Q: What are the two sequences?

A: The target is a winged helix-turn-helix domain-containing protein from an unclassified Pyramidobacter, possibly just one domain of it: MSAQESINRTAARTQRALVLRHLKSGRTLTQDEAQALYGVRRLAARISELRNDFGFPIKTETVDVGGVSGLARYSLEQTPEDIKKKRAVLQSLLRGDAVEAVPGVSPDELARLVEYLRADGWPVLAIEGKYVLIGVGKEAASDD

The starting design is a three-helix minibinder: SVDISKMSMEEALDYIAKEQKEIFEAYEKGTKSTEELLEMAKESRKHIFQFSDKFGFSPVDVLEILSLLLQ

Predicted complex (target, then binder):
């Protein structure tokens, strides 16, 4: 992996974290807002990664703003079951030294929820196929 | 040796938040080994459970409260 590819992946990770945090707050997001708030120039790409690579249930609506039609507005759907699973994962991480499985959470769901927590700034390590929480979450701030 | 149950809520939150800031800084700066970080985390987790027990919050709720304080 080239140095430029590594830098690009880091920037995309930071942008995904900021977008995900925004949507987790229950707010919607458009391209113009993402650029203004977070400097995200390619919101649709970050949304595609969150939806398709990480499995987040991101909804796209078409809206008209300021005389411009056909603009995409994104929001995150969260069900009570998703909230319950996130808290169960945190509880397991807090109570166990190393977590391989969480009752009621499939291995694929566990990996996705860990990435969700990492995007929120939770320092979760992966050691020998198990997860360990080092500390409490701290929102992913800009890397400026 | 630290006993969270003997502190006020504000004192306990301040103490645990300081521990978590130290852990996070060591993690980001790479000034501690994984083993040292795990031990620091284990000690602070004991205090999180003591807080949970004394003040009637679930341990996950305590994590969320601390997360907000550290932002």
């Amino acid at each position: 992996m080239s140095a430029q590819e590594s830098i690009n992946r880091t920037a995309a990770r930071t942008q995904r974290a900021l977008v995900l945090r925004h949507l987790k707050s229950g707010r919607t997001l458009t391209q113009d807002e993402a650029q203004a708030l977070y400097g995200v120039r390619r919101l649709a790409a970050r949304i595609s990664e969150l939806r398709n690579d990480f499995g987040f249930p991101i909804k796209t609506e078409t809206v008209d703003v300021g005389g411009v039609s056909g603009l995409a507005r994104y929001s995150l759907e969260q069900t009570p079951e998703d909230i319950k699973k996130k808290r169960a994962v945190l509880q397991s991480l807090l109570r166990g030294d190393a977590v391989e499985a969480v009752p009621g959470v499939s291995p694929d769901e566990l990996a996705r929820l860990v990435e969700y927590l990492r995007a929120d700034g939770w320092p979760v390590l992966a050691i020998e196929g198990k997860y360990v929480l080092i500390g409490v979450g701290k929102e992913a701030a800009s890397d400026d | 040796s630290v006993d969270i149950s003997k502190m006020s809520m504000e004192e306990a939150l301040d103490y645990i938040a300081k521990e978590q800031k130290e852990i996070f800084e060591a993690y980001e700066k790479g000034t501690k080994s994984t083993e040292e970080l795990l031990e620091m985390a284990k000690e602070s987790r004991k205090h999180i459970f003591q807080f949970s027990d004394k003040f009637g919050f679930s341990p996950v709720d305590v994590l969320e409260i601390l997360s907000l304080l550290l932002q």

Every structure and effect on binding described here comes from calculation, not experiment.

Q: What is the site like?

A: Binder helices 1 and 2 cover a nonpolar target patch of P123, L125, V132, I134 and V136. Helices 2 and 3 meet the target helix bearing R87, L90 and L94. This design is the reference until another outranks it.

Q: What does R45I+E64D do in the first round?

A: It ranks far worse, and no reliable complex is predicted. In the reference, binder R45 in helix 2 hydrogen-bonds to the backbone of target L94, and binder E64 in helix 3 pairs with target R87. Isoleucine cannot make that hydrogen bond and aspartate has less reach, so either change could be responsible.

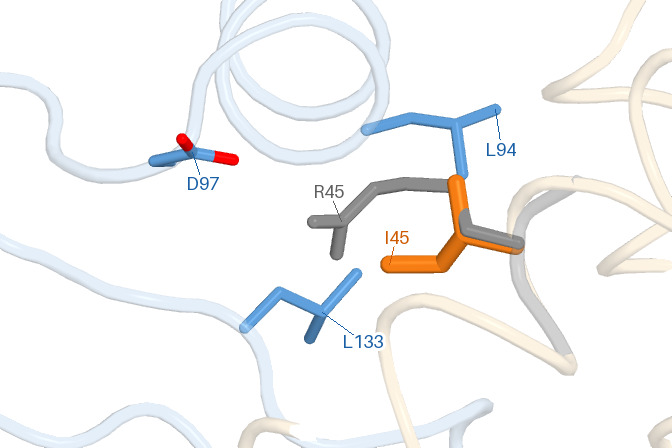
R45I laid onto the earlier pose near target L94, D97 and L133, with the old side chain gray, the new one orange and target residues blue. Here and below, any dashes link polar atoms that lie close in one sampled model; the text follows the consensus of the predictions, so the two can differ.

Q: And Y27F+D61Y?

A: Predicted affinity is lower. In helix 1, binder F27 keeps the tyrosine's contacts with target P123 and L125 and adds I134. In helix 3, binder Y61 gives up the aspartate's salt bridge to target R87 and finds no lasting partner, which seems the likelier cost.

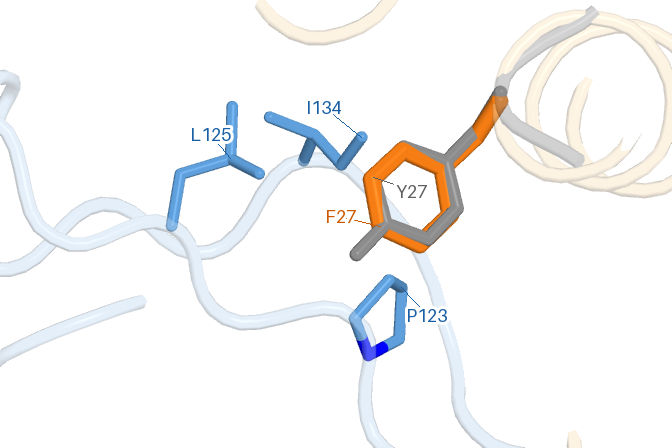
Y27F beside target P123, L125 and I134, with the old binder laid onto the new pose.

Q: How does A41W+V60Q fare?

A: The calculation disfavors it. Binder A41 in helix 2 touches only target I134, whereas tryptophan also reaches L94, L133 and G135. In helix 3, binder Q60 keeps target R87 and L90 but loses Q91. The binder moves, so the added bulk may displace it, or polar glutamine may suit the surface less than valine.

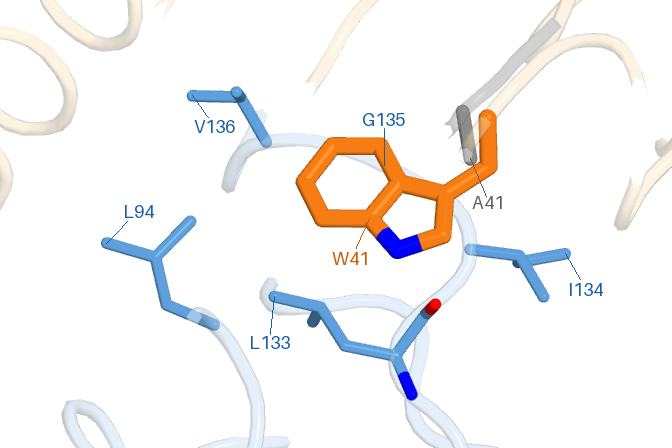
A41W among target L94, L133, I134, G135 and V136.

Q: What about Q20W+F49W+L63M?

A: This is predicted to be very harmful, leaving no trustworthy binding mode. In the reference, binder Q20 hydrogen-bonds to the backbone of target V136, binder F49 rests on target L94, and binder L63 lies among target L94, W122 and V136. Two tryptophans could crowd this region, but no change is isolated.

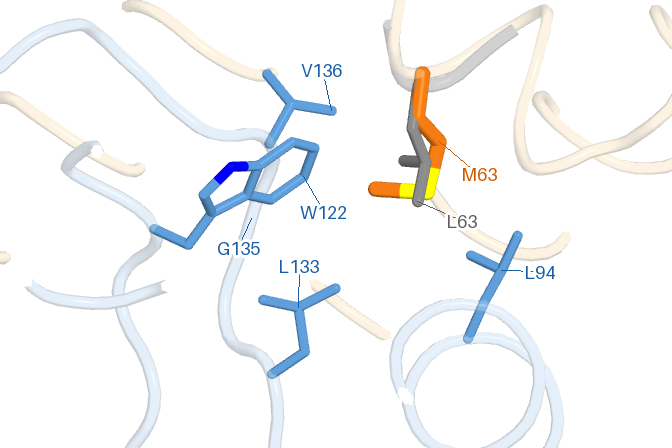
L63M laid onto the earlier pose near target L94, W122 and V136.

Q: What happens with F24R+S58D+L70N?

A: It ranks better and becomes the reference. In helix 1, binder position 24 exchanges contact with target K138 for a salt bridge to E139. Binder D58, in the loop before helix 3, pairs with target R87, which serine only grazed. In the tail, binder N70 loses leucine's contact with target V136.

The binder also resettles, bringing its M9, F55 and F57 against target L18, R21 and A17, respectively. The new charge pairs and broader footprint plausibly share the credit.

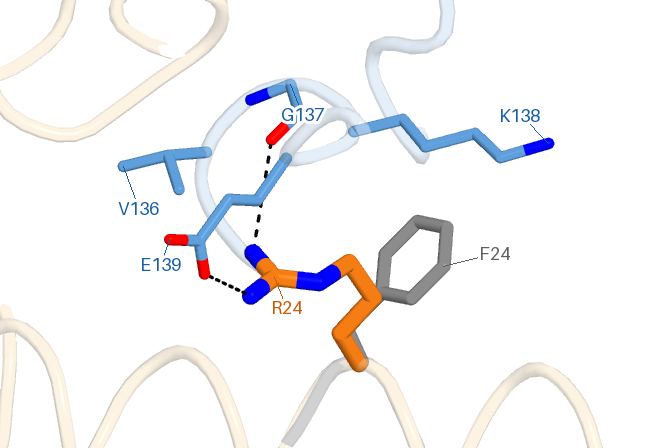
F24R near target V136, G137, K138 and E139, with the old binder laid onto the new pose.

Q: From there, what does R24L+S67V do?

A: It lowers predicted affinity. Binder L24 leans on target K138 but cannot keep the bridge to E139. In helix 3, binder V67 sits more firmly than serine against target F54, W122 and G137. That extra packing may not repay the lost charge pair.

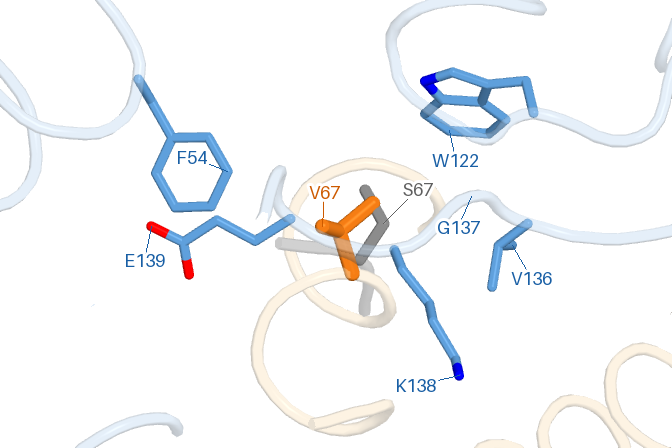
S67V near target F54, W122, G137 and E139.

Q: And L13I+D61Y?

A: The pair ranks worse. Binder L13 in helix 1 lies against target R13 and T14, and branched isoleucine loses both. Binder D61 in this reference bridges target K24 and R87 while touching L20 and F56; tyrosine keeps none of these. The binder slips, losing further contacts with the target's first helix.

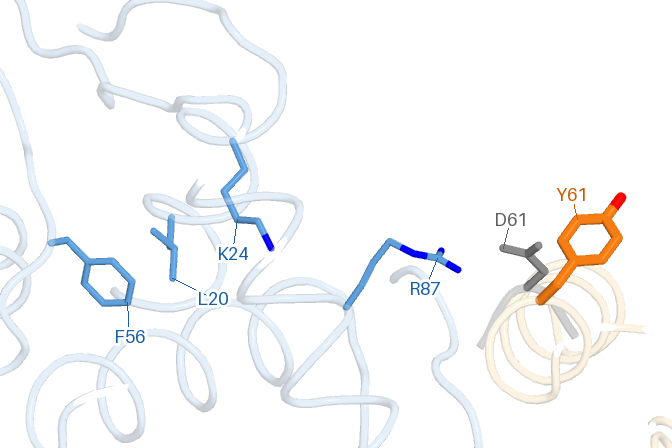
D61Y near target L20, K24, F56 and R87.

Q: What about D14G+D61G?

A: These are predicted to be harmful. Binder position 14 loses its salt bridge to target R13, and binder G61 merely skims target R27 and R87. Glycine can also loosen helices. Both large and tiny replacements for binder D61 accompany losses, suggesting that its charge matters, though it never changes alone.

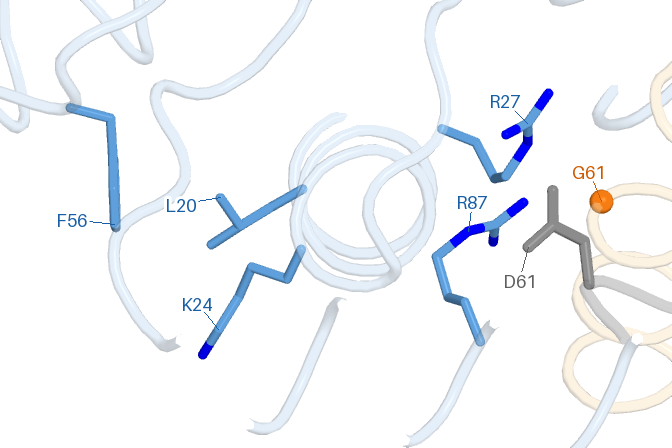
D61G near target L20, K24, R27 and R87.

Q: How does R24F+L66I+L68K compare?

A: It is disfavored by the calculation. Binder F24 touches target G137 and K138 instead of pairing with E139. In helix 3, binder I66 nearly loses leucine's hold on target V136, while binder K68 turns a faint contact with target E139 into a salt bridge. That new bridge apparently cannot offset the other effects.

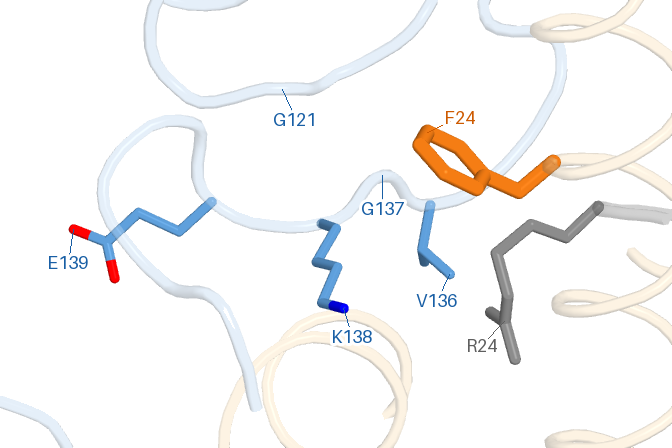
R24F near target G121, V136, G137, K138 and E139.

Q: What does I48F+F57E+L66V give?

A: Lower predicted affinity. Binder F48 in helix 2 gains contact with target L94, and binder V66 still touches target V136. The binder's loop residue 57 gains a salt bridge to target R21 but loses the ring's contact with A17. The binder repositions, and its D61 parts from target K24 and L20, so local gains may cost contacts elsewhere.

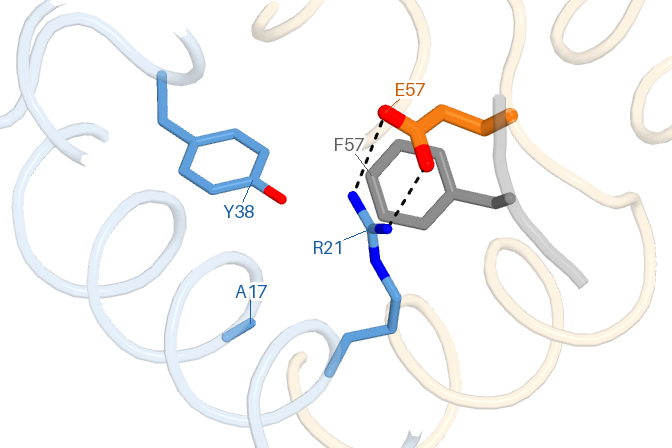
F57E near target A17, R21 and Y38.

Q: And L69Y+N70R, in the binder's tail?

A: This is predicted to be helpful and is carried forward as the reference. Binder position 69 moves from target F54 to K138 and E139. Where asparagine only brushed target E139, binder R70 reaches target E49 and forms a salt bridge with D53. A long, positive side chain plausibly suits that acidic patch.

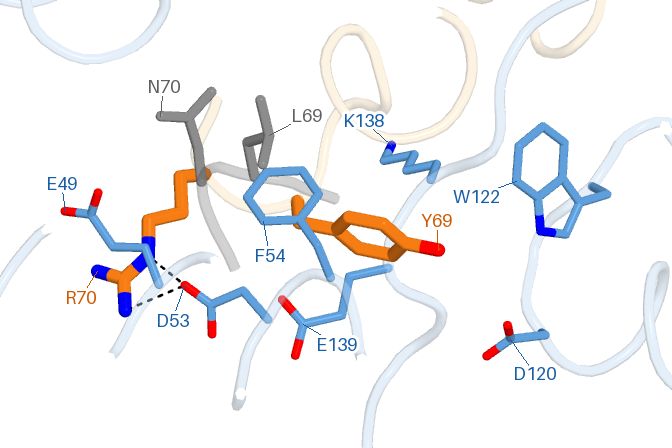
L69Y+N70R near target E49, D53, F54, K138 and E139, with the old binder laid onto the new pose.

Q: What about T34Y+V60W+Y69K?

A: It ranks far worse, without a dependable docking. In the reference, binder T34 in helix 2 grazes target L125 and I127, binder V60 nestles against target R87, L90 and Q91, and binder Y69 meets target K138 and E139. Tryptophan may be too large for valine's place, but the other changes could contribute.

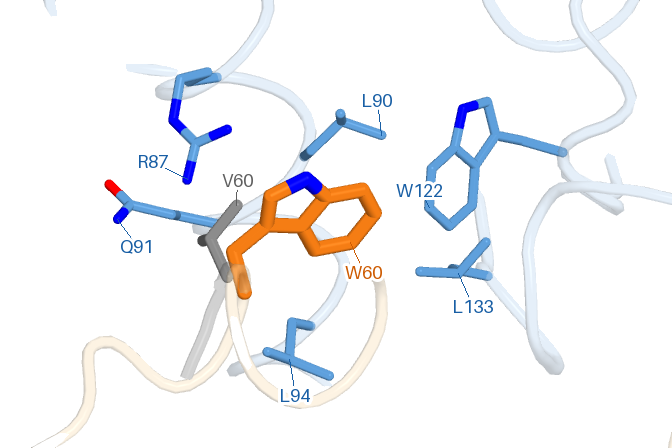
V60W near target R87, L90, Q91 and L94.

Q: How does E22A+L63M+Y69L do?

A: It is predicted to be harmless, ranking about level, and the reference stays. Binder position 22 in helix 1 has no lasting target contact either way. Binder M63 keeps target L94 and W122 and adds V136, while binder L69 returns to target F54. Methionine thus seems tolerated at 63, and tyrosine looks dispensable at 69.

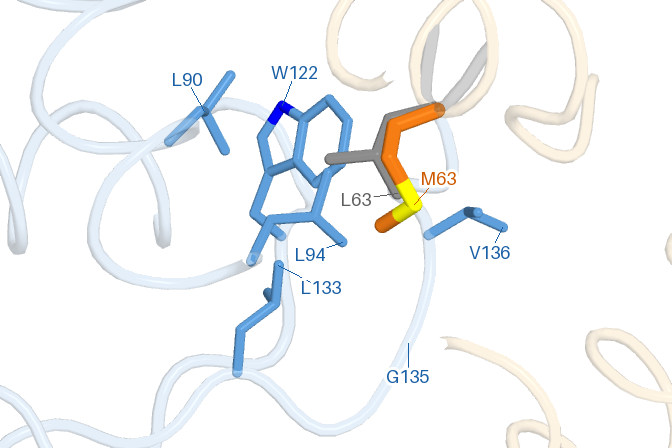
L63M among target L90, L94, W122 and V136.

Q: And M9F+R45L?

A: The calculation strongly disfavors it and cannot place the binder with confidence. In the reference, binder M9 touches target T14 and L18. Binder R45 hydrogen-bonds to the backbones of target L94 and L133 and pairs with D97, none of which leucine can do. Both nonpolar replacements at 45 accompany large losses, pointing to the arginine without isolating it.

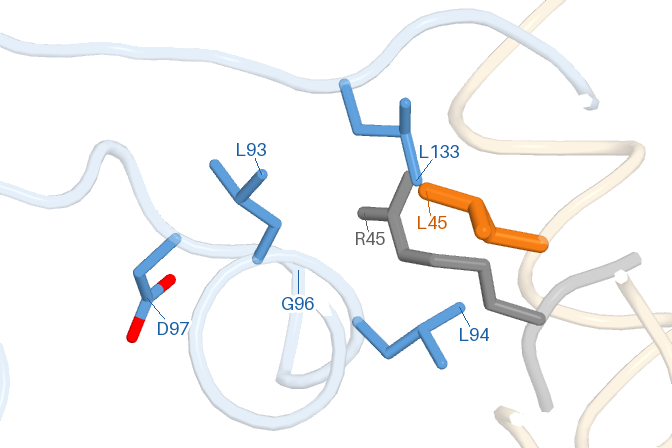
R45L near target L94, G96, D97 and L133.

Q: What does E28D+F55L do?

A: Predicted affinity is much lower. In helix 1, the shorter binder D28 loses glutamate's salt bridge to target K138. At the end of helix 2, binder position 55 loses its backbone hydrogen bond to target R21. Leucine has the same backbone, so that loss probably reflects the accompanying movement of the binder, which also separates its K42 from target D97.

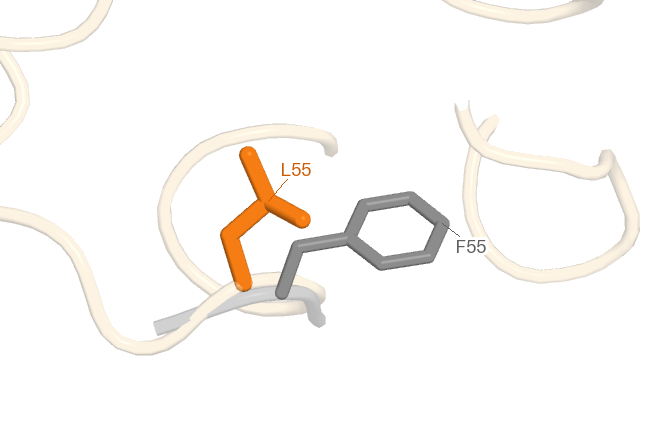
F55L with the old binder laid onto the new pose and no target residue close enough to draw.

Q: What about Y27E+P59M?

A: It ranks far worse. Binder E27 loses the ring's contacts with target P123 and L125 and only grazes I134, while binder I23 and R24 lose contacts too. At the start of helix 3, binder M59 engages target Q91, L94 and R95, where proline hardly reached L94. A charge probably suits the nonpolar patch poorly, though removing proline could also alter the helix.

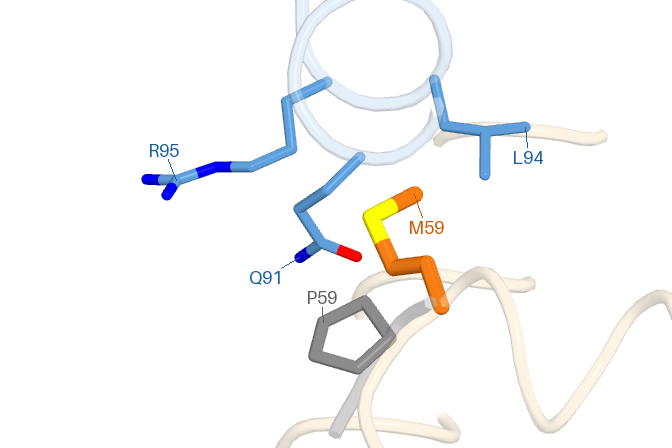
P59M near target Q91, L94 and R95.

Q: And E64Y+L68D?

A: The calculation favors it, and it becomes the reference. In helix 3, binder E64 touches only target F56 by this stage, whereas tyrosine also reaches L90 and W122. Binder D68 trades leucine's faint contact with target E139 for a salt bridge to R16 and contact with F54. Each appears to match its surroundings, one nonpolar and one charged, but their shares are unknown.

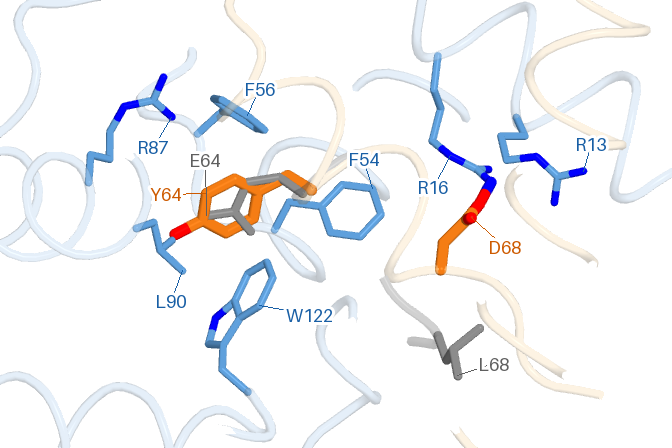
E64Y+L68D near target R16, F54, F56, L90 and W122.

Q: Which design ranks best overall?

A: This last reference, which ranks far better than the start and has a confidently predicted interface. It carries F24R+S58D+E64Y+L68D+L69Y+L70R: SVDISKMSMEEALDYIAKEQKEIREAYEKGTKSTEELLEMAKESRKHIFQFSDKFGFDPVDVLYILSDYRQ

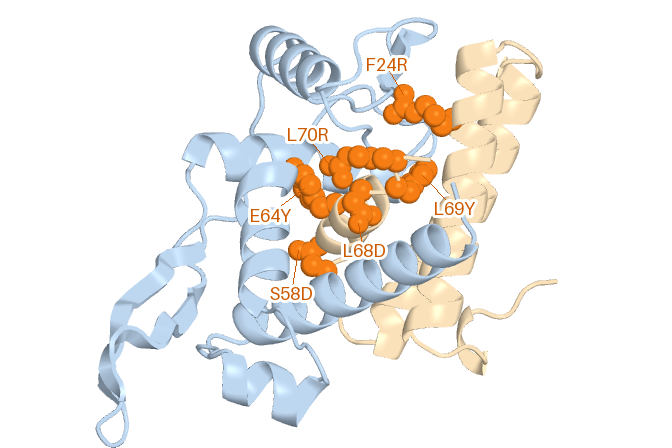
The final complex, with the target pale blue, the binder pale orange and side chains that differ from the start as orange spheres.

Q: What does this target want from a binder?

A: The predictions favor a nonpolar center bordered by matched charges, although changes always come in groups, so individual preferences are inferences. At the center, binder V60, leucine or methionine at 63, and Y64 cover target L90, L94, W122 and F56. Binder Y27, A41 and L66 meet target L125, I134 and V136, while binder M9, L13 and F57 lie along the target's first helix.

Around these, the calculation favors acids at binder 58, 61 and 68 facing target R87, K24 and R16, and glutamate at binder 28 for target K138. It favors arginine at binder 45 for target D97 and nearby backbone, and at binder 70 for target D53 and E139. Binder R24 ends up hydrogen-bonded to the backbones of target G121 and V136, so its value may extend beyond charge.

The predictions argue against nonpolar replacements for binder R24 or R45, removing the acid at 61, putting a charge at 27, or adding bulk at 41 or 60. A new contact is a poor guide when it comes with the loss of established ones.